# A nanobody against an archaeal nicotinate-nucleotide pyrophosphorylase

The surface covered by this nanobody ran from a helix, across a glycine-containing loop, to several strands bearing isoleucine and valine, with charged residues around the edges. It belonged to an archaeal nicotinate-nucleotide pyrophosphorylase (carboxylating), an enzyme of NAD biosynthesis.

Target sequence: MLTKELERFIEEDMGSLPYEIVRDINARAAIVAKEDGVLSGMAEALQVFRYFSVEARALREDGQEIHSGDIVLDAEGSAGGILMAERLALNFLGRMSGIATLTAQCMKKAGKVIIAGTRKTTPGFRKFEKKAIIAGGGDPHRYSLTDAVMVKDNHIALRGLENAVKNAKKAGFTRKVEVEVESAEDALLASELGADIVMFDNMTPAEIARCISAVRKRYPHVIIEASGGITPENLSEYAAAGVDVISMGALTRDARWLDFSLEVTVLTGRG

Starting nanobody: DVQLQASGGGSVQAGGSLRLSCVASQNGVFIHQAGWYRQVPGSQRERVALISYEYIIYAGSVEGRFTISRDNAKNSIYLQMNNLKPEDSAVYYCRARYRGQYWGQGTQVTVSS

A model of the two together, with the target as the first chain:
């Protein structure tokens, strides 16, 4: 995390008030997981404590399974520093671990199919949400609009599929080309024209299954993705259709925060 | 089905550089969750770098020193390791997620002080 990013989050949480409310008292703290899940946001939490000159140590690593009652971080330093770090550190851990946990749950249901994120992320927090998906075993997918050239329904409607894919190959000379398709015929044409990924958008598992065998027979290297309306409850049906990747806005939109608490012990005997 | 071949390990003094290479047996293997991992005996394998599309992430201990890259025409990923430290000594593995999970064979990196 860049120092400017960290400072922006700290400014939001603390405002402009000085942190002299609590005496310069030495203390210890432990962050405790209150639920089972997958840890994410530890690197960020450690940076928050360091900013306030609090010594902090990770007892669990990002990507690791955690259980209710686990101590994931311990810290020692001024009570004022610990208090100032607490909320932001817990917020990184809670939000990111919630996304990682949901991602890991989806990965278990998907078997060998990749579960991927989307660009449907919290404004200003995309970097961390993508990192949380990775911690859960998922794929971050493209980060920005230009990380891959996307040929969407409106491009196809305006120019026809062949012209839209040809223009995308010119624009995306060094990037991957991903094409939204609604039929086996369009998937085959997009593949013939050099698409790297064909994506079936807002289609049923049965519709997708009918399209896949033709593409795999002719273009076995082309990645087949399903997207749109896919949830933890229905993703198994999409995985069974034989796709390579399922991209899900639900991973960031619908993830609950994982619950953590910070417990403080004051070290008054060290005069 | 998919085979990954890693190479480029060796011995170097602290501050030196090495470049690891990993070649896949077919196209499309490194589009999603391609990366480099390392393992010290007695420890779990840790992620060093990951690439998916144009998204790249590094372990904090190597950020600024290591660079992952991908050459789609050669079905390859690379790890350029600069300013090497003794704590970078490990067996390095490449990994791909492509209709399953695949690992290359390890390549030893040894950094002496």
């Amino acid at each position: 995390m860049l120092t400017k990013e960290l400072e922006r989050f700290i400014e939001e949480d603390m405002g402009s008030l000085p942190y002299e409310i609590v005496r310069d008292i030495n203390a210890r703290a432990a962050i405790v997981a209150k639920e089972d899940g997958v840890l994410s946001g530890m690197a960020e939490a450690l940076q928050v404590f360091r900013y306030f000159s609090v010594e902090a140590r990770a007892l669990r690593e990002d990507g690791q399974e955690i259980h209710s009652g686990d101590i994931v971080l311990d810290a020692e330093g001024s009570a004022g520093g610990i208090l100032m770090a607490e909320r932001l550190a817990l917020n990184f851990l809670g939000r990111m671990s919630g996304i990682a946990t949901l991602t890991a749950q989806c990965m278990k249901k998907a078997g060998k199919v990749i579960i991927a994120g989307t660009r449907k992320t919290t404004p200003g927090f995309r970097k961390f949400e993508k990192k949380a998906i990775i911690a859960g075993g998922g794929d971050p997918h493209r980060y920005s609009l230009t990380d891959a050239v996307m040929v969407k329904d409106n491009h196809i409607a305006l120019r026809g599929l062949e012209n839209a894919v040809k223009n995308a190959k010119k624009a995306g000379f060094t990037r991957k080309v991903e094409v939204e398709v609604e039929s086996a015929e369009d998937a085959l044409l997009a593949s013939e024209l050099g698409a790297d990924i064909v994506m079936f958008d807002n289609m049923t598992p049965a519709e997708i299954a009918r399209c896949i065998s033709a593409v795999r027979k002719r273009y076995p290297h082309v990645i087949i993705e399903a997207s749109g309306g896919i949830t933890p409850e229905n993703l198994s049906e999409y995985a069974a259709a034989g796709v390579d990747v399922i991209s899900m806005g639900a991973l960031t939109r619908d993830a609950r925060w994982l619950d953590f608490s910070l417990e403080v012990t004051v070290l008054t005997g060290r005069g | 089905d998919v085979q990954l071949q890693a190479s480029g390990g060796g011995s170097v003094q602290a501050g030196g550089s090495l470049r690891l290479s990993c070649v896949a047996s077919q196209n499309g293997v490194f589009i999603h969750q391609a990366g480099w991992y390392r393992q010290v005996p007695g420890s779990q394998r840790e992620r060093v770098a990951l690439i998916s599309y144009e998204y790249i992430i590094y372990a904090g201990s190597v950020e600024g020193r290591f660079t992952i890259s991908r050459d789609n025409a050669k079905n390859s990923i690379y790890l350029q390791m600069n300013n090497l430290k003794p704590e970078d000594s490990a067996v390095y593995y490449c990994r791909a997620r492509y209709r399953g999970q695949y690992w290359g064979q390890g390549t030893q990196v040894t950094v002496s002080s």

Nothing was measured in the lab: every structure and every effect was computed. Each variant was built on the current lead and compared with it, beginning with the starting nanobody. Numbering is sequential along each chain, rather than by an antibody scheme, and residues are the binder's unless labelled as the target's.

## 1. Y53R/R97L/Y98N/R99H

Y53R/R97L/Y98N/R99H is worth a look, because it severely impaired predicted binding. In CDR2, Y53 had hydrogen-bonded to target H141 and E178. In CDR3, R97 and Y98 had rested on target I114 and I223, while R99 had formed a salt bridge with target D244 and hydrogen bonds to the backbone of target P220 and V222. The variant could not be placed reliably, so the loss could not be traced to one mutation. The starting nanobody remained the current lead.

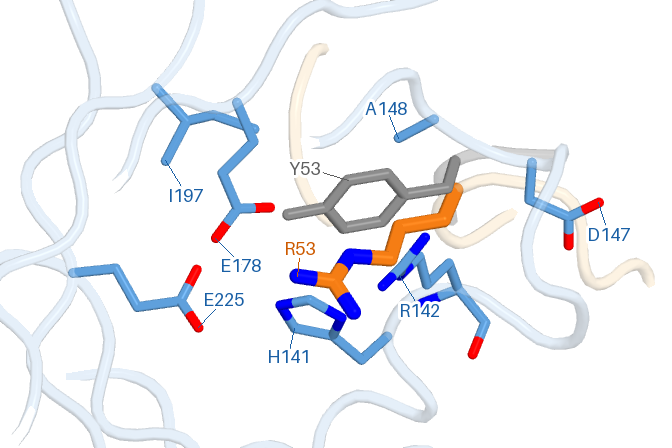
Y53R, with the variant laid onto the earlier pose, showing the old side chain in gray, the new in orange, and target residues including H141, R142 and E178 in blue. Throughout, dashed lines are the polar contacts of just the one model drawn; some don't hold up in repeat predictions, and the text doesn't count them.

## 2. I31F/H32F

Judged against the current lead, the I31F/H32F variant's predicted hold was neither firmer nor looser. In CDR1, F31 kept the contact with target K176 and added target I197. F32 lay against target I114, D139 and V245, as histidine had, and also reached target I223. Hydrogen bonds from Q33 to the target G137 backbone and from Y53 to target H141 disappeared, perhaps offsetting the extra packing. The variant was not kept.

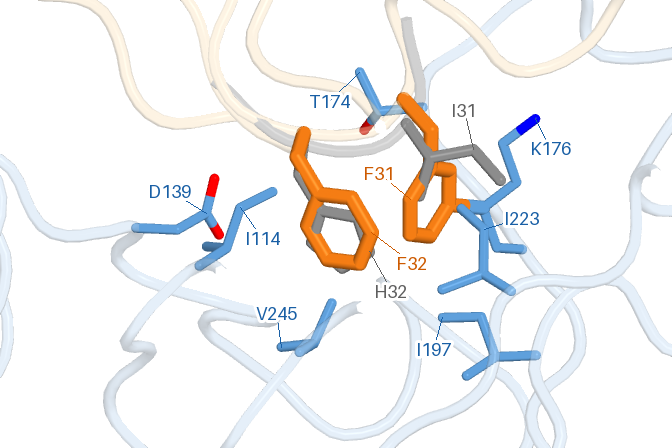
I31F and H32F with target I114, D139, K176, I197, I223 and V245.

## 3. H32F/S52G/Y53G/Y55V

In silico, H32F/S52G/Y53G/Y55V raised the expected affinity greatly, and it became the current lead. F32 again reached target I223. The glycines gave up the hydrogen bonds of S52 to target D139 and of Y53 to target H141 and E178, and only grazed the surface. V55 kept tyrosine's contacts with target K130, I134 and Y143, exchanging target P140 for K131.

The pose shifted, bringing I57 against target I134 and letting Q33 bond to that residue's backbone. A slimmer CDR2 may have let the binder settle against the helix, although no mutation was tested alone.

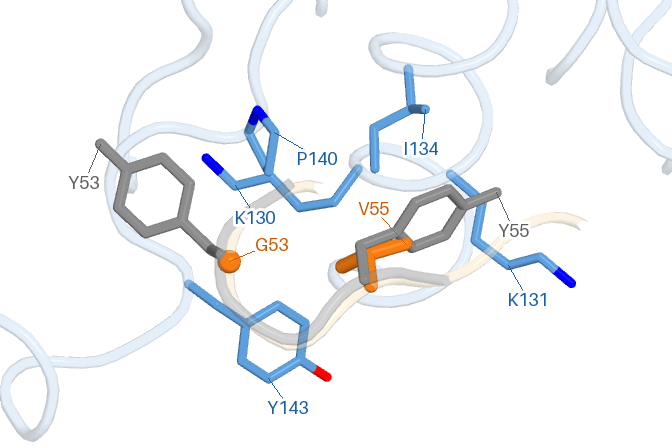
Y53G and Y55V with target K130, K131, I134, P140 and Y143, the old binder laid onto the new pose.

## 4. F32P/G52S/E54F/I56V

Computationally, the binder carrying F32P/G52S/E54F/I56V bound much less favorably than the current lead and was dropped. F32 had sat among target I114, I223 and V245, whereas G52 and I56 had made only glancing contact and E54 had lain near the like-charged target D147. No dependable pose emerged. Proline removed an aromatic ring and would constrain CDR1, which may have outweighed any relief of charge repulsion.

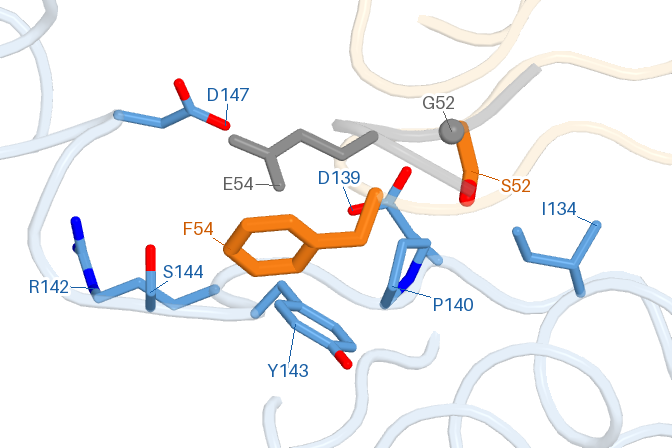
G52S and E54F with target D139, P140, Y143 and D147, the variant laid onto the earlier pose.

## 5. Q33L/L50W

Q33L/L50W deserves attention, because it sharply weakened modelled binding. The Q33 amide had hydrogen-bonded to the backbone of target I134 and G138. Leucine touched target I134 and kept the main-chain bond to target D139, but could not replace the amide's bonds. W50 met target I134 as L50 had, while I57 lost target A135. Missing hydrogen bonds or tryptophan's bulk could have been responsible, and neither mutation was kept.

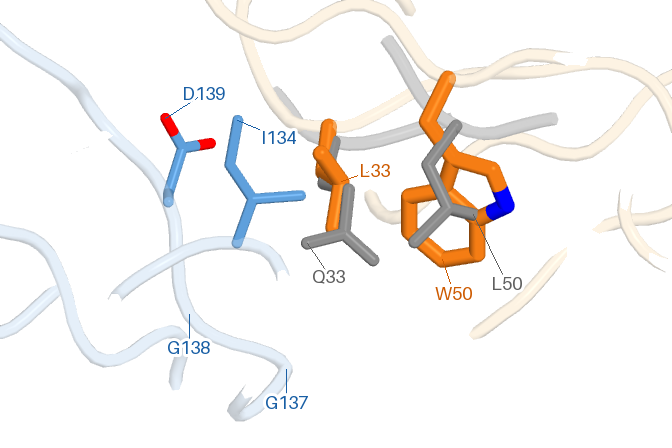
Q33L and L50W with target I134, G137, G138 and D139.

## 6. F32V/G52N/G53H/R99M

Against the current lead, the F32V/G52N/G53H/R99M variant's computed hold was far looser, and it was discarded. Its position on the target was too uncertain to assign new contacts. On chemical grounds, valine offered less packing surface than F32, and N52 and H53 returned bulk to CDR2. Methionine could reproduce neither the salt bridge from R99 to target D244 nor its bonds to the target backbone.

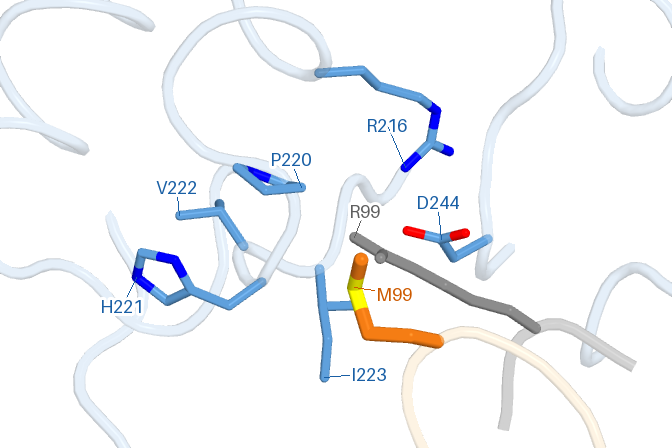
R99M with target R216, P220, V222 and D244.

## 7. G28N/I57L

In silico, G28N/I57L raised the expected affinity, and both mutations were carried forward. G28 had had no stable partner, whereas N28 hydrogen-bonded to the backbone of target H221 and leaned on target I223. L57 retained isoleucine's contacts with target I134 and A135 but lost target K131. The added CDR1 anchor offered a plausible explanation, though its effect was not separated from that of the leucine.

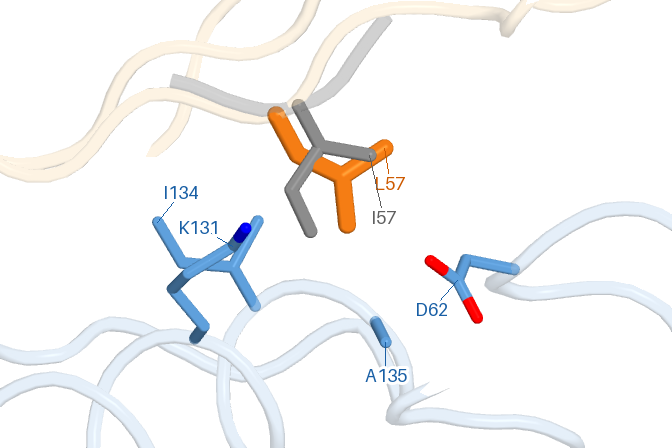
I57L with target D62, K131, I134 and A135.

## 8. G52A/V55E

Computationally, the binder carrying G52A/V55E bound less favorably than the current lead and was set aside. A52 pressed against target I134 and P140, which glycine had only brushed. In the current lead V55 contacted target K130, K131, I134, P140 and Y143, but E55 kept only target I134. Despite the nearby lysines, no salt bridge appeared, suggesting that this patch was better suited to nonpolar packing than to charge pairing.

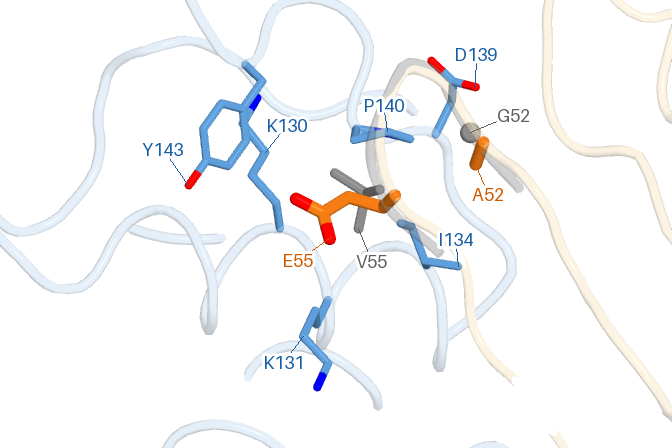
G52A and V55E with target K130, K131, I134, P140 and Y143.

## 9. L50F/G53N

L50F/G53N is worth examining, because it greatly impaired predicted binding. F50 touched target I134 like the leucine before it, and N53 gained a hydrogen bond to target K176. However, Q33 lost its bond to the target I134 backbone, and V55 lost target K130 and K131. Either larger side chain may have eased the binder away from the helix. The current lead was unchanged.

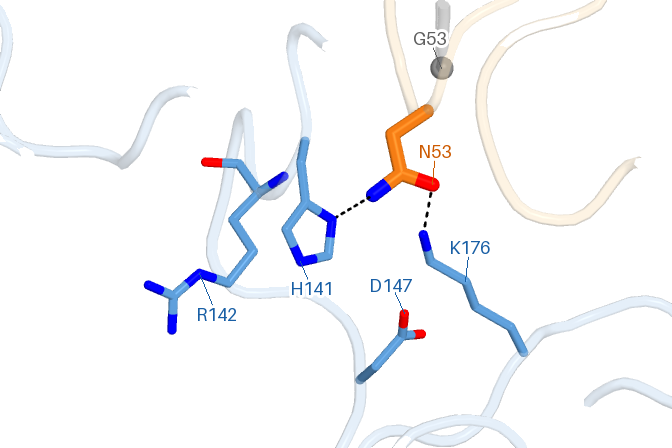
G53N with target H141, R142, D147 and K176.

## 10. N28L/G100W

Judged against the current lead, the N28L/G100W variant's modelled hold was looser, so it was not adopted. L28 lay against target K176 and D196, abandoning asparagine's contacts with target H221 and I223. W100 rested on target K112 but lacked the backbone-to-backbone bond that glycine had made there. Both positions traded a hydrogen bond for packing, apparently at a net cost.

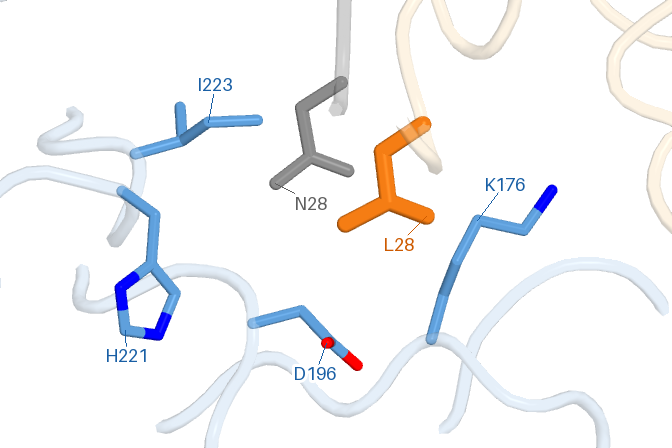
N28L with target K176, D196, H221 and I223.

## 11. F32E/L50I/A59T/Y98K

In silico, F32E/L50I/A59T/Y98K lowered the expected affinity steeply and was rejected. The binder adopted a different pose. E32 and K98 left the region of target I223 for that of target R60, I50 met target I71 instead of I134, and T59 had no lasting contact. Putting charges in place of two rings that had covered hydrophobic strand residues probably disfavored the original site.

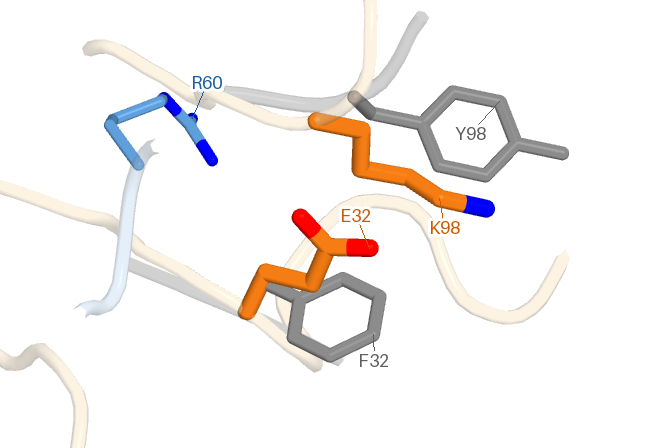
F32E and Y98K with target R60, the old binder laid onto the new pose.

## 12. Q26N/F32I/L57F/Y98R

Computationally, the binder carrying Q26N/F32I/L57F/Y98R bound far less favorably than the current lead, which stayed in place. N26 lost glutamine's contact with target H221, and F57 exchanged target A135 for D62. I32 kept all of phenylalanine's partners, while R98 stayed on target I223 and added a bond to the target P220 backbone. These modest changes did not readily explain so large a drop, but Q33 also lost hydrogen bonds to target I134 and D139, which may have mattered more.

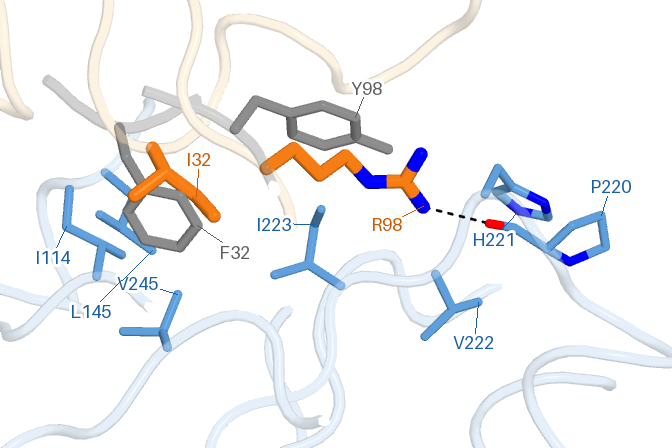
F32I and Y98R with target I114, P220, I223 and V245.

## 13. I56T/R97F

I56T/R97F is worth a look, because it improved predicted binding, and it became the current lead. T56, like isoleucine, only skimmed target K131. F97 gave up arginine's bond to the target G137 backbone, but kept target M107 and I114 and added target K112 and V113. Q33 also gained packing against target G137. The ring's broader nonpolar contact seemed the likelier cause, although a contribution from T56 could not be excluded.

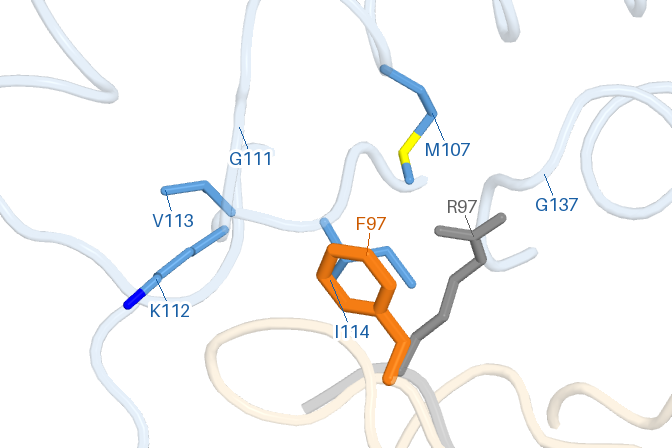
R97F with target M107, K112, V113, I114 and G137.

## 14. I31R/V55D/F97Y/Y98F

Against the current lead, the I31R/V55D/F97Y/Y98F variant's predicted hold was much looser, and it was dropped. R31 touched target I223 in place of target K176 and I197. D55 lost valine's partners and met only target I134, echoing E55. Y97 bonded to the target G111 backbone but lost target K112 and V113, while F98 remained on target I223. Lost packing at several positions probably added up.

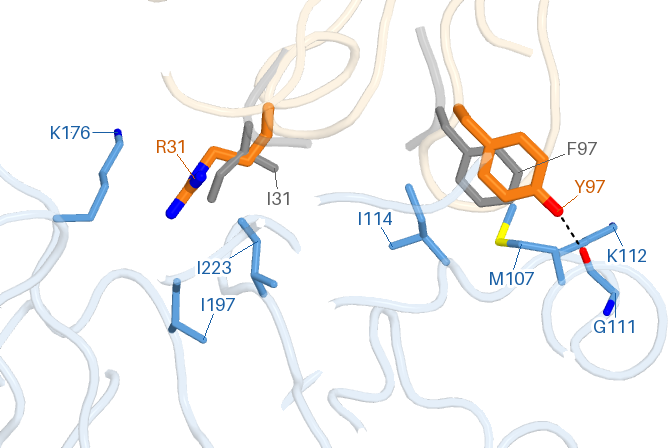
I31R and F97Y with target M107, G111, K112, K176, I197 and I223.

## What this target wants from a binder

The best design was variant 13, predicted to bind far better than the start, with a confidently modelled interface. It carried G28N/H32F/S52G/Y53G/Y55V/I56T/I57L/R97F.

Final sequence: DVQLQASGGGSVQAGGSLRLSCVASQNNVFIFQAGWYRQVPGSQRERVALIGGEVTLYAGSVEGRFTISRDNAKNSIYLQMNNLKPEDSAVYYCRAFYRGQYWGQGTQVTVSS

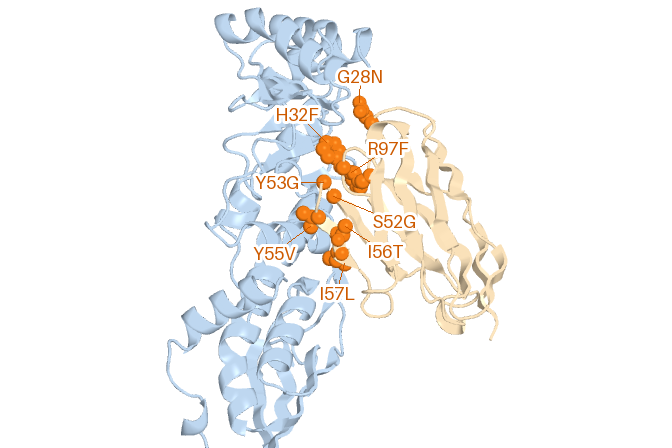
The final complex, with the target in pale blue, the binder in pale orange and side chains that differ from the start as orange spheres.

The predictions favored aromatic side chains at binder positions 32, 97 and 98, covering target M107, I114, I223 and V245, with I31 on target I197. Along the target helix around I134, they favored aliphatic residues at binder positions 50, 55 and 57, accompanied by glycines at 52 and 53. Polar anchors completed the interface: N28, Q33, R99 and the G100 main chain all bonded to the target backbone, and R99 paired with target D244.

The predictions disfavored variants with acids at binder position 55, charges at 32 or 98, rings at 50, side chains restored at 52 or 53, or hydrophobic replacements for the polar anchors. Because every variant combined mutations, these preferences remain inferences about the individual positions.